Designing a minibinder against a toxin from Alphaproteobacteria

The site on this toxin is a mostly helical surface where greasy side chains lie among polar and charged ones. A binder must cover the former without stranding the latter away from water or a partner. All structures and binding effects here come from a model, and experiments might show something different.

The target sequence: MKTAVLSPLAQSDLDDIWSHSVSEWGVRRTSNYVVAIRDAIAQLADTPLIAKDCGDIKPGHRKYGVGSHVVFFKVTPDGIDIVRILHQRMDAGRHLV

The starting 69-residue binder: MSEEEKEELVKKAFEKVKKFFKGKSREEAVNILYQFVESTYVLAEINGQGFEFSREDAEKYFDEFLKEQ

Backbone model:
Amino acid sequence: MKTAVLSPLAQSDLDDIWSHSVSEWGVRRTSNYVVAIRDAIAQLADTPLIAKDCGDIKPGHRKYGVGSHVVFFKVTPDGIDIVRILHQRMDAGRHLV
Amino acid sequence: MSEEEKEELVKKAFEKVKKFFKGKSREEAVNILYQFVESTYVLAEINGQGFEFSREDAEKYFDEFLKEQ
Repeated sequence: MKTAVLSPLAQSDLDDIWSHSVSEWGVRRTSNYVVAIRDAIAQLADTPLIAKDCGDIKPGHRKYGVGSHVVFFKVTPDGIDIVRILHQRMDAGRHLV
Repeated sequence: MSEEEKEELVKKAFEKVKKFFKGKSREEAVNILYQFVESTYVLAEINGQGFEFSREDAEKYFDEFLKEQ
């Protein structure tokens, strides 16, 4: 089984998604949304080529949309490294550094 | 994962979400902690570093860490 490793920034991104959504959506809906992101990450670890190449933003990176967010990651020998999980309206070039 | 590592992770999670406990019953606040940890931190399971986190764990850690406040 391939593995997905969340960077410290990606984990912080996920924490922020939860904490910023819970006031508006409540606990259950917020948690379900974050679980959907988690499930997508597991799928990407097994089948990373379903994601788009975004080497124009940063070499070696791929992106995959889940809901209103985009998962940015790199392929590794053992699976994938999750670099960031950013809102679709954020400028990826400014945040992937 | 050791029990010490699990406790440290849950303590950090508690600190991140305790601001949402205001005006909540104990049952509601425990659920906030439980759902936050389950949805956001159990991702370590994906990279083969899984840990178990039950509702009972959430109740135990919530009560323990609340006393430290």

Each round makes substitutions in the current lead, initially the starting binder, and is judged against it.

1. What happens on changing lysine 16 to proline and phenylalanine 20 to isoleucine, both in the first helix? Predicted affinity is lower. Binder Lys16 forms a salt bridge with target Asp15 that proline cannot make, and where Phe20 covers target Trp18, Ser19 and Val22, isoleucine reaches only Val22. Either loss could matter, and proline may also strain the helix.

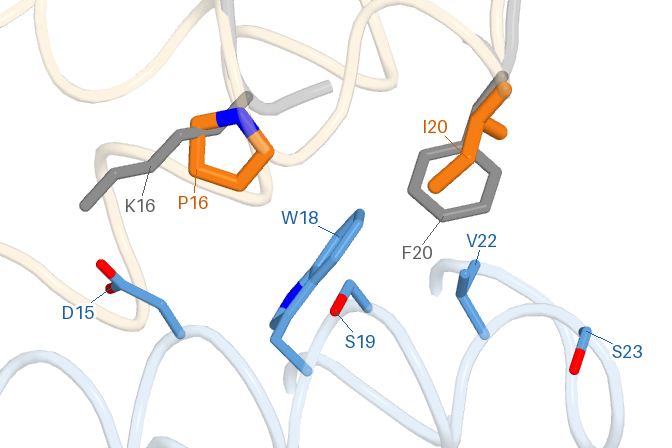
Lysine 16 to proline and phenylalanine 20 to isoleucine near target Asp15, Trp18 and Val22, with old side chains gray, new ones orange and target residues blue. Dashes in these pictures mark polar contacts in a single prediction; the text follows the consensus of the predictions, so the two can differ.

2. How about phenylalanine 36 to leucine in the second helix, with leucine 43 to lysine in the following loop? The pair badly underperforms in silico. Binder Phe36 rests against target Asp15 and Trp18, and Leu43 against target Leu6 and Arg38. The variant cannot be placed reliably, perhaps because it shrinks one nonpolar contact and brings positive charge near an arginine.

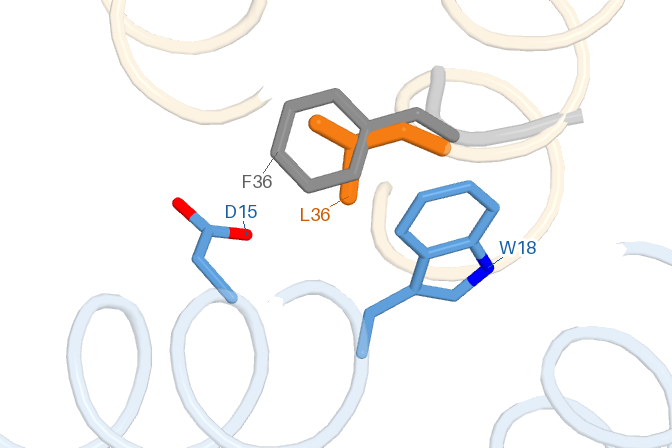
Phenylalanine 36 to leucine, with target Asp15 and Trp18.

3. What follows from tyrosine 41 to arginine and isoleucine 46 to asparagine, both in that loop? The calculation favors them, and this becomes the current lead. Binder Arg41 still lies against target Gln11 but replaces tyrosine's hydrogen bond to target Asp15 with a salt bridge. Asn46 gives up isoleucine's contact with target Ala4. The charge pairing is a plausible, though not isolated, source of the gain.

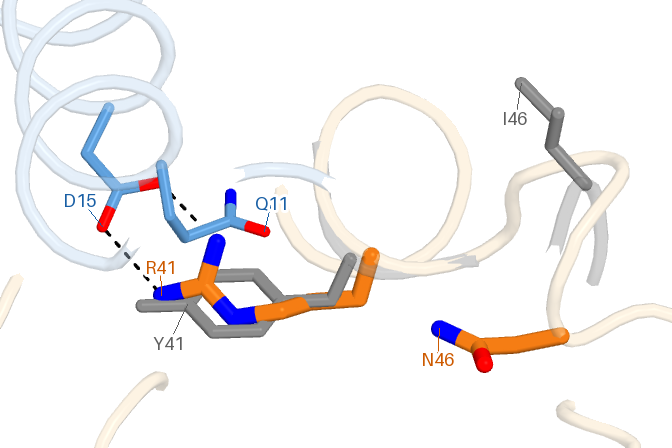
Tyrosine 41 to arginine and isoleucine 46 to asparagine, with target Gln11 and Asp15 and the old binder overlaid on the new pose.

4. How does the loop take valine 42 to glutamate and alanine 44 to phenylalanine? Predicted affinity is much lower. Binder Glu42 pairs with target Arg38, which valine only grazed, and Phe44 newly meets target Leu6, Arg38 and Ile41. However, binder Glu38 loses its salt bridge to Arg38 and Leu43 leaves target Leu6, so the new contacts may simply displace existing ones.

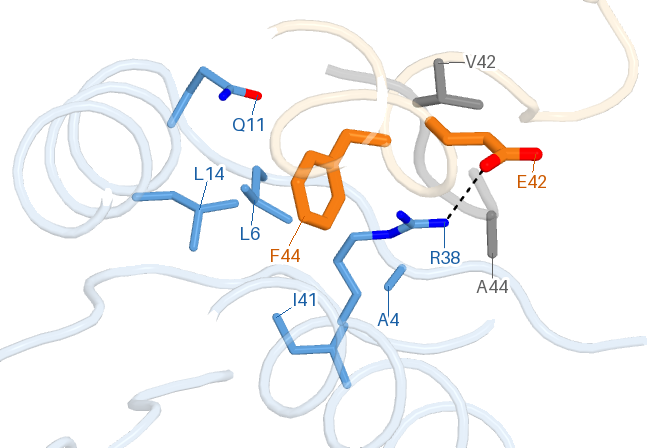
Valine 42 to glutamate and alanine 44 to phenylalanine near target Leu6, Arg38 and Ile41, with the old binder overlaid on the new pose.

5. What does arginine 55 to phenylalanine do in the third helix? It outperforms the current lead in silico and is carried forward. Neither side chain touches the target steadily. Elsewhere, binder Lys16 settles against target Asp15 while Leu43 leaves target Leu6, but these shifts do not clearly explain the gain.

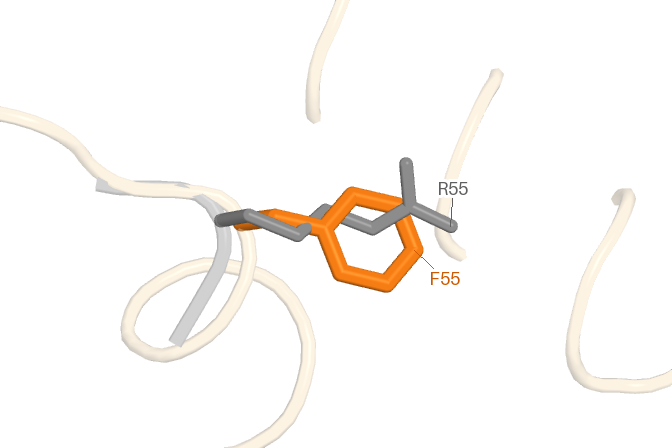
Arginine 55 to phenylalanine, with no target residue close enough to draw.

6. What comes of serine 39 to alanine in the second helix, plus arginine 41 to tyrosine? The calculation strongly disfavors them. Binder Ala39 stays against target Ser31 and Val34 but lacks the hydroxyl that bonded to target Trp18. Tyr41 reduces the salt bridge with target Asp15 to a hydrogen bond, and binder Glu38 loses its bridge to target Arg38. These polar losses may add up.

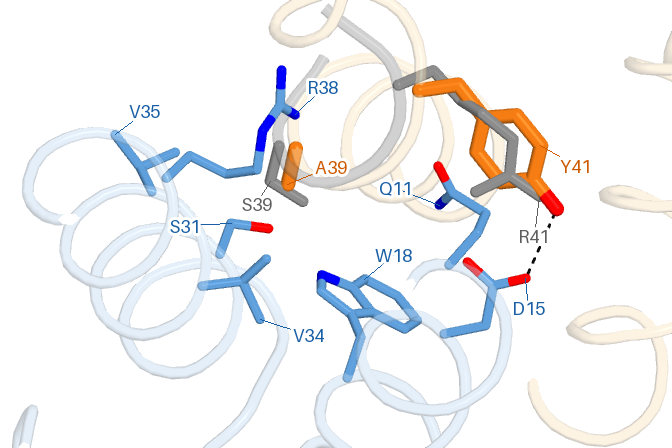
Serine 39 to alanine and arginine 41 to tyrosine, near target Asp15, Trp18, Ser31 and Val34.

7. And serine 39 to alanine with its neighbor, threonine 40 to isoleucine? This is predicted to be highly deleterious. In the current lead, binder Thr40 makes a backbone hydrogen bond with target Gln11 and nestles against Leu14 and Trp18. No dependable pose emerges for the variant, possibly because both hydroxyls disappear and isoleucine adds bulk.

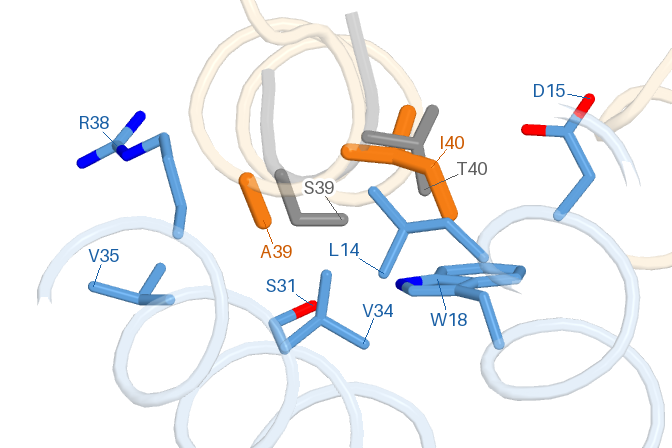
Serine 39 to alanine and threonine 40 to isoleucine, near target Leu14, Trp18 and Val34.

8. What is the effect of phenylalanine 20 to glutamate alone? Predicted affinity falls sharply. The binder's ring had covered target Trp18, Ser19 and Val22, and without it the model finds no convincing arrangement. A carboxylate is probably costly to bury on this largely nonpolar patch.

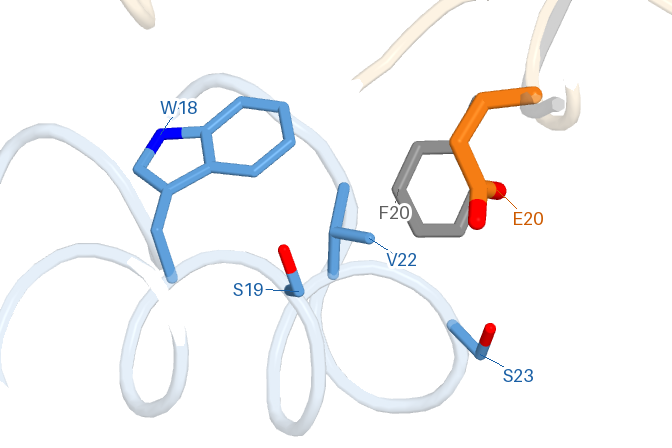
Phenylalanine 20 to glutamate, overlaid on the earlier pose beside target Trp18, Ser19 and Val22.

9. How does glutamine 35 to phenylalanine, in the second helix, fare with arginine 41 to tyrosine? The variant underperforms by a wide margin in silico. Binder Phe35 extends glutamine's contact with target Val27 to Arg28 and Ser31, while Tyr41 forfeits the salt bridge to target Asp15. The wider contact apparently fails to compensate, or is itself unhelpful.

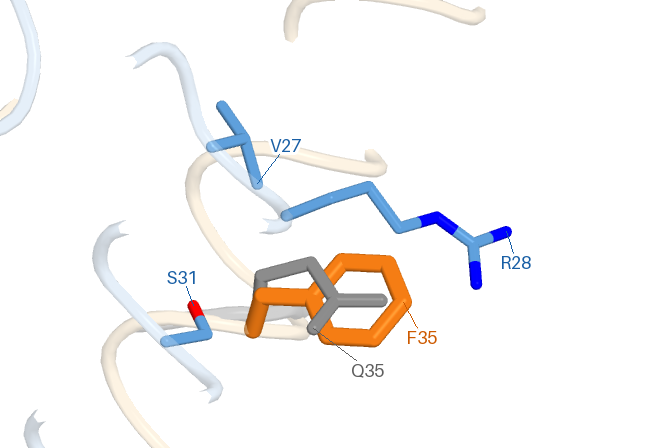
Glutamine 35 to phenylalanine, with target Val27, Arg28 and Ser31.

10. What if arginine 41 to tyrosine accompanies asparagine 46 to isoleucine? Computed affinity is far lower. Binder Ile46 lies against target Ala4 and Ile41, but Tyr41 offers target Asp15 no charge, and binder Asn47 leaves target Thr3. This reverses round 3 and supports that pair without separating its members.

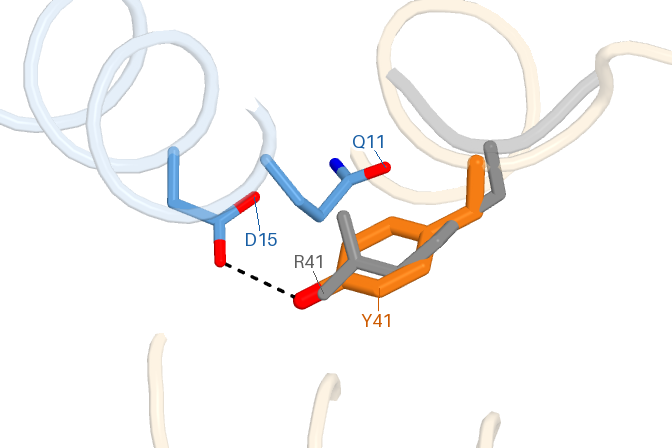
Arginine 41 to tyrosine, with target Gln11 and Asp15.

11. What about phenylalanine 20 to histidine with phenylalanine 36 to leucine? The calculation heavily disfavors the combination. Binder His20 hydrogen-bonds to target Ser19 and keeps Val22 but loses Trp18, while Leu36 still touches target Asp15 and Trp18. Binder Lys16 switches from target Asp15 to Asp16, and binder Glu38 lets go of target Arg38. The new polar bonds seem a poor trade for aromatic cover.

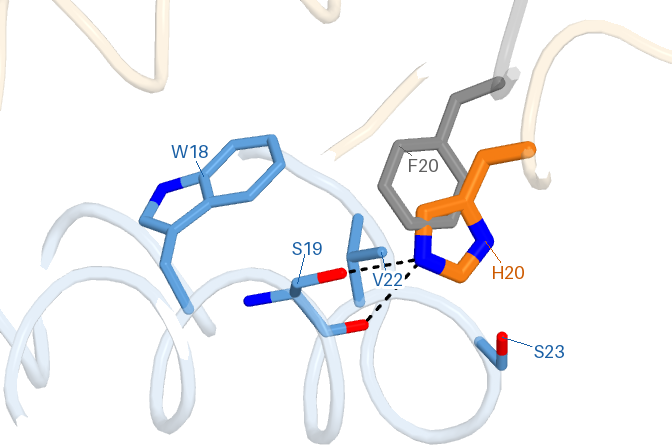
Phenylalanine 20 to histidine, with target Trp18, Ser19 and Val22.

12. Where do valine 42 to glycine in the loop and aspartate 57 to glutamate in the third helix take the design? They are predicted to be beneficial and enter the current lead. Binder Gly42 gains a backbone hydrogen bond with target Arg38, while position 57 has no steady target contact either way. Binder Glu38 loses its salt bridge to Arg38, Leu43 leaves that residue, and Asn47 leaves target Thr3. Glycine's flexibility may let the backbone approach Arg38, though its contribution is not isolated.

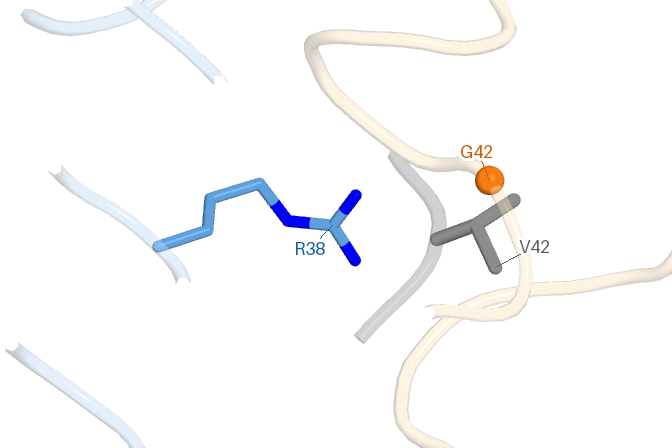
Valine 42 to glycine, with target Arg38.

13. What results from phenylalanine 36 to proline and asparagine 46 to glycine? Predicted affinity drops steeply, and the pose becomes uncertain. Binder Asn46, which by now hydrogen-bonds to target Asp39, loses its side chain. Proline removes the ring beside target Trp18 and probably disturbs the second helix.

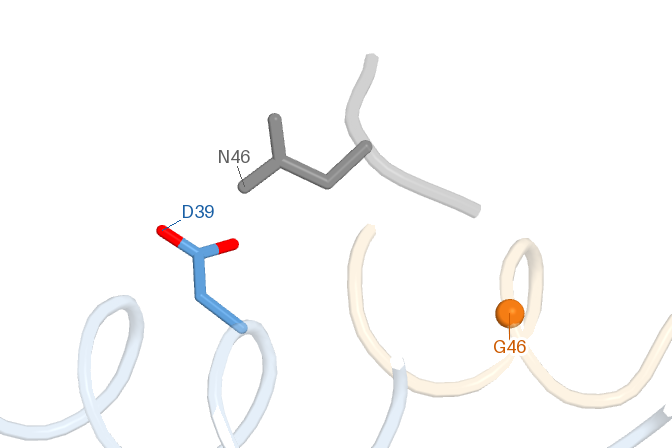
Asparagine 46 to glycine, overlaid on the earlier pose beside target Asp39.

14. How does phenylalanine 20 to arginine compare? It greatly underperforms in silico, yielding no trustworthy pose. With both charges now faring poorly at this binder position, target Trp18 and Val22 appear to prefer a nonpolar partner.

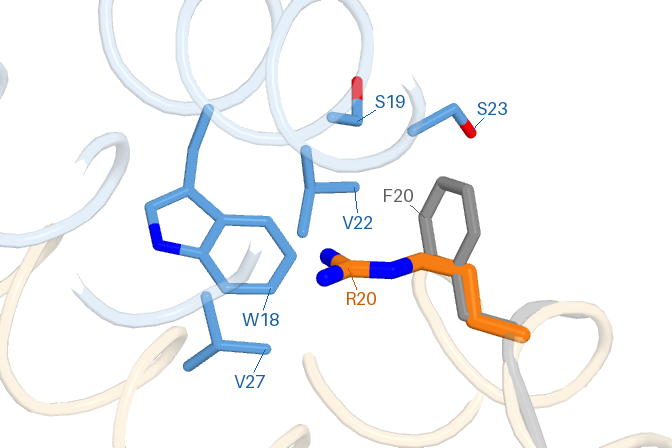
Phenylalanine 20 to arginine, overlaid on the earlier pose beside target Trp18, Ser19 and Val22.

15. What happens with glutamine 35 to methionine and arginine 41 to tyrosine? The calculation disfavors them. Binder Met35 touches target Val27 just as glutamine did. Target Asp15 loses its salt bridges to both binder position 41 and Lys16, which turns to target Asp16, and binder Phe20 slips off target Trp18. These losses probably account for the decline.

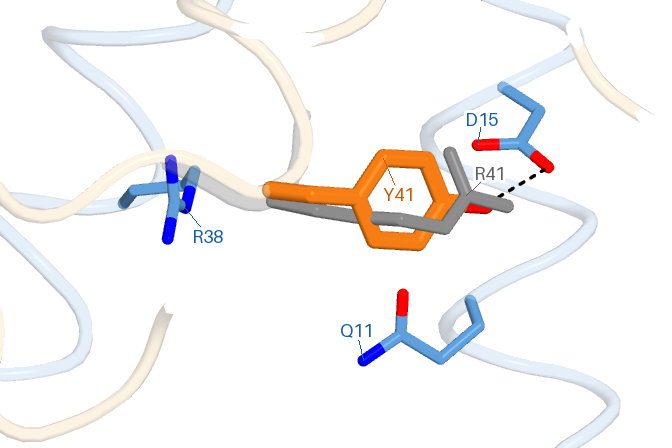
Arginine 41 to tyrosine, with target Gln11, Asp15 and Arg38.

16. And phenylalanine 36 to leucine with threonine 40 to isoleucine? Predicted affinity is much lower, and the binder has no reliable placement. Both original side chains flank target Trp18, so reshaping them together may spoil the fit around its ring.

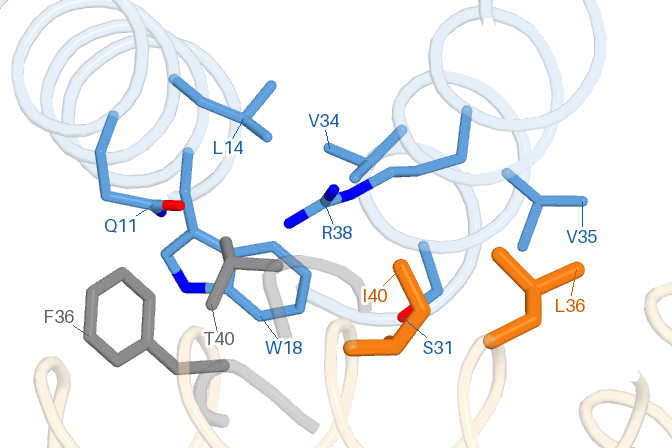
Phenylalanine 36 to leucine and threonine 40 to isoleucine, near target Gln11, Leu14 and Trp18.

17. What of phenylalanine 20 to tryptophan, with isoleucine 32 to threonine in the second helix? The pair is predicted to be deleterious. Binder Trp20 keeps phenylalanine's partners and adds a hydrogen bond to target Ser23. Thr32 sits against target Val27, whereas isoleucine only brushed Val27 and Trp18. The contacts do not explain the decline.

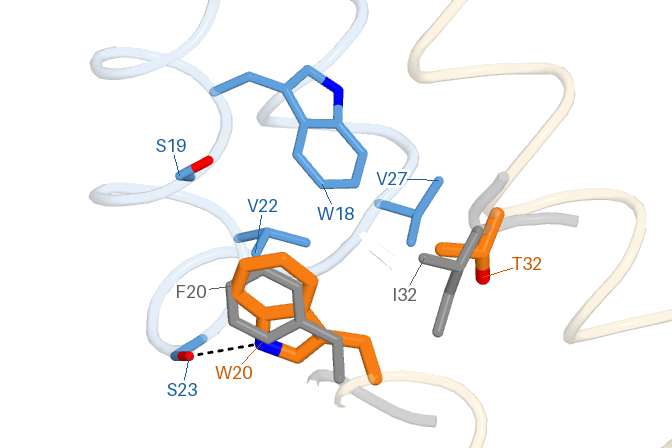
Phenylalanine 20 to tryptophan and isoleucine 32 to threonine, near target Trp18, Ser23 and Val27.

18. How do glutamate 38 to methionine, in the second helix, and arginine 41 to glutamate perform? The calculation strongly disfavors them. Binder Glu41 puts negative charge beside target Asp15, likely turning attraction into repulsion. Met38 loses glutamate's faint contact with target Arg38, and the backbone hydrogen bonds from binder Ser39 and Gly42 to that arginine also vanish.

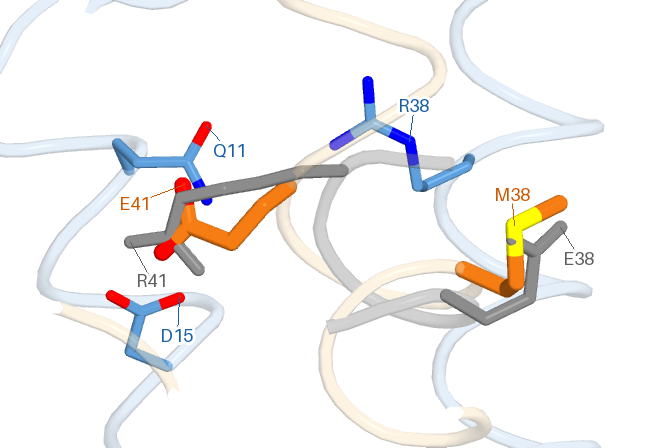
Glutamate 38 to methionine and arginine 41 to glutamate, with target Gln11, Asp15 and Arg38.

The best design is the lead from round 12, carrying Arg41, Gly42, Asn46, Phe55 and Glu57. It far outperforms the starting binder in silico, and its interface is modelled with confidence.

Its sequence: MSEEEKEELVKKAFEKVKKFFKGKSREEAVNILYQFVESTRGLAENNGQGFEFSFEEAEKYFDEFLKEQ

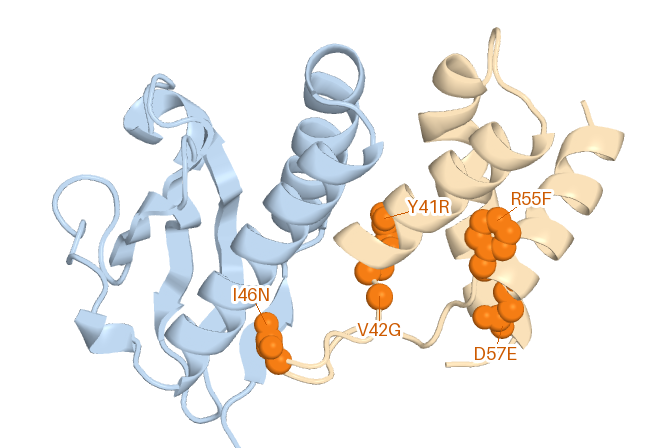
The final complex, with the target pale blue, the binder pale orange and side chains that differ from the start as orange spheres.

The predictions favor a binder that surrounds target Trp18 with nonpolar Val17, Phe20 and Phe36 and the small hydroxyl-bearing Ser39 and Thr40. They favor positive charge facing target Asp15, supplied by binder Lys16 and Arg41. Target Arg38 is met through backbone hydrogen bonds at binder Ser39, Gly42 and Gln49, and target Asp39 by the amide of binder Asn46. Phe55 is also favored, for reasons the interface leaves unclear.

The clearest thing to avoid is charge at binder position 20. The calculations also disfavor, though only in combinations, tyrosine or glutamate at 41, replacing Phe36, removing the hydroxyls at 39 and 40, helical prolines, and larger side chains at 42 and 44. Extra contacts alone do not ensure higher predicted affinity at this site.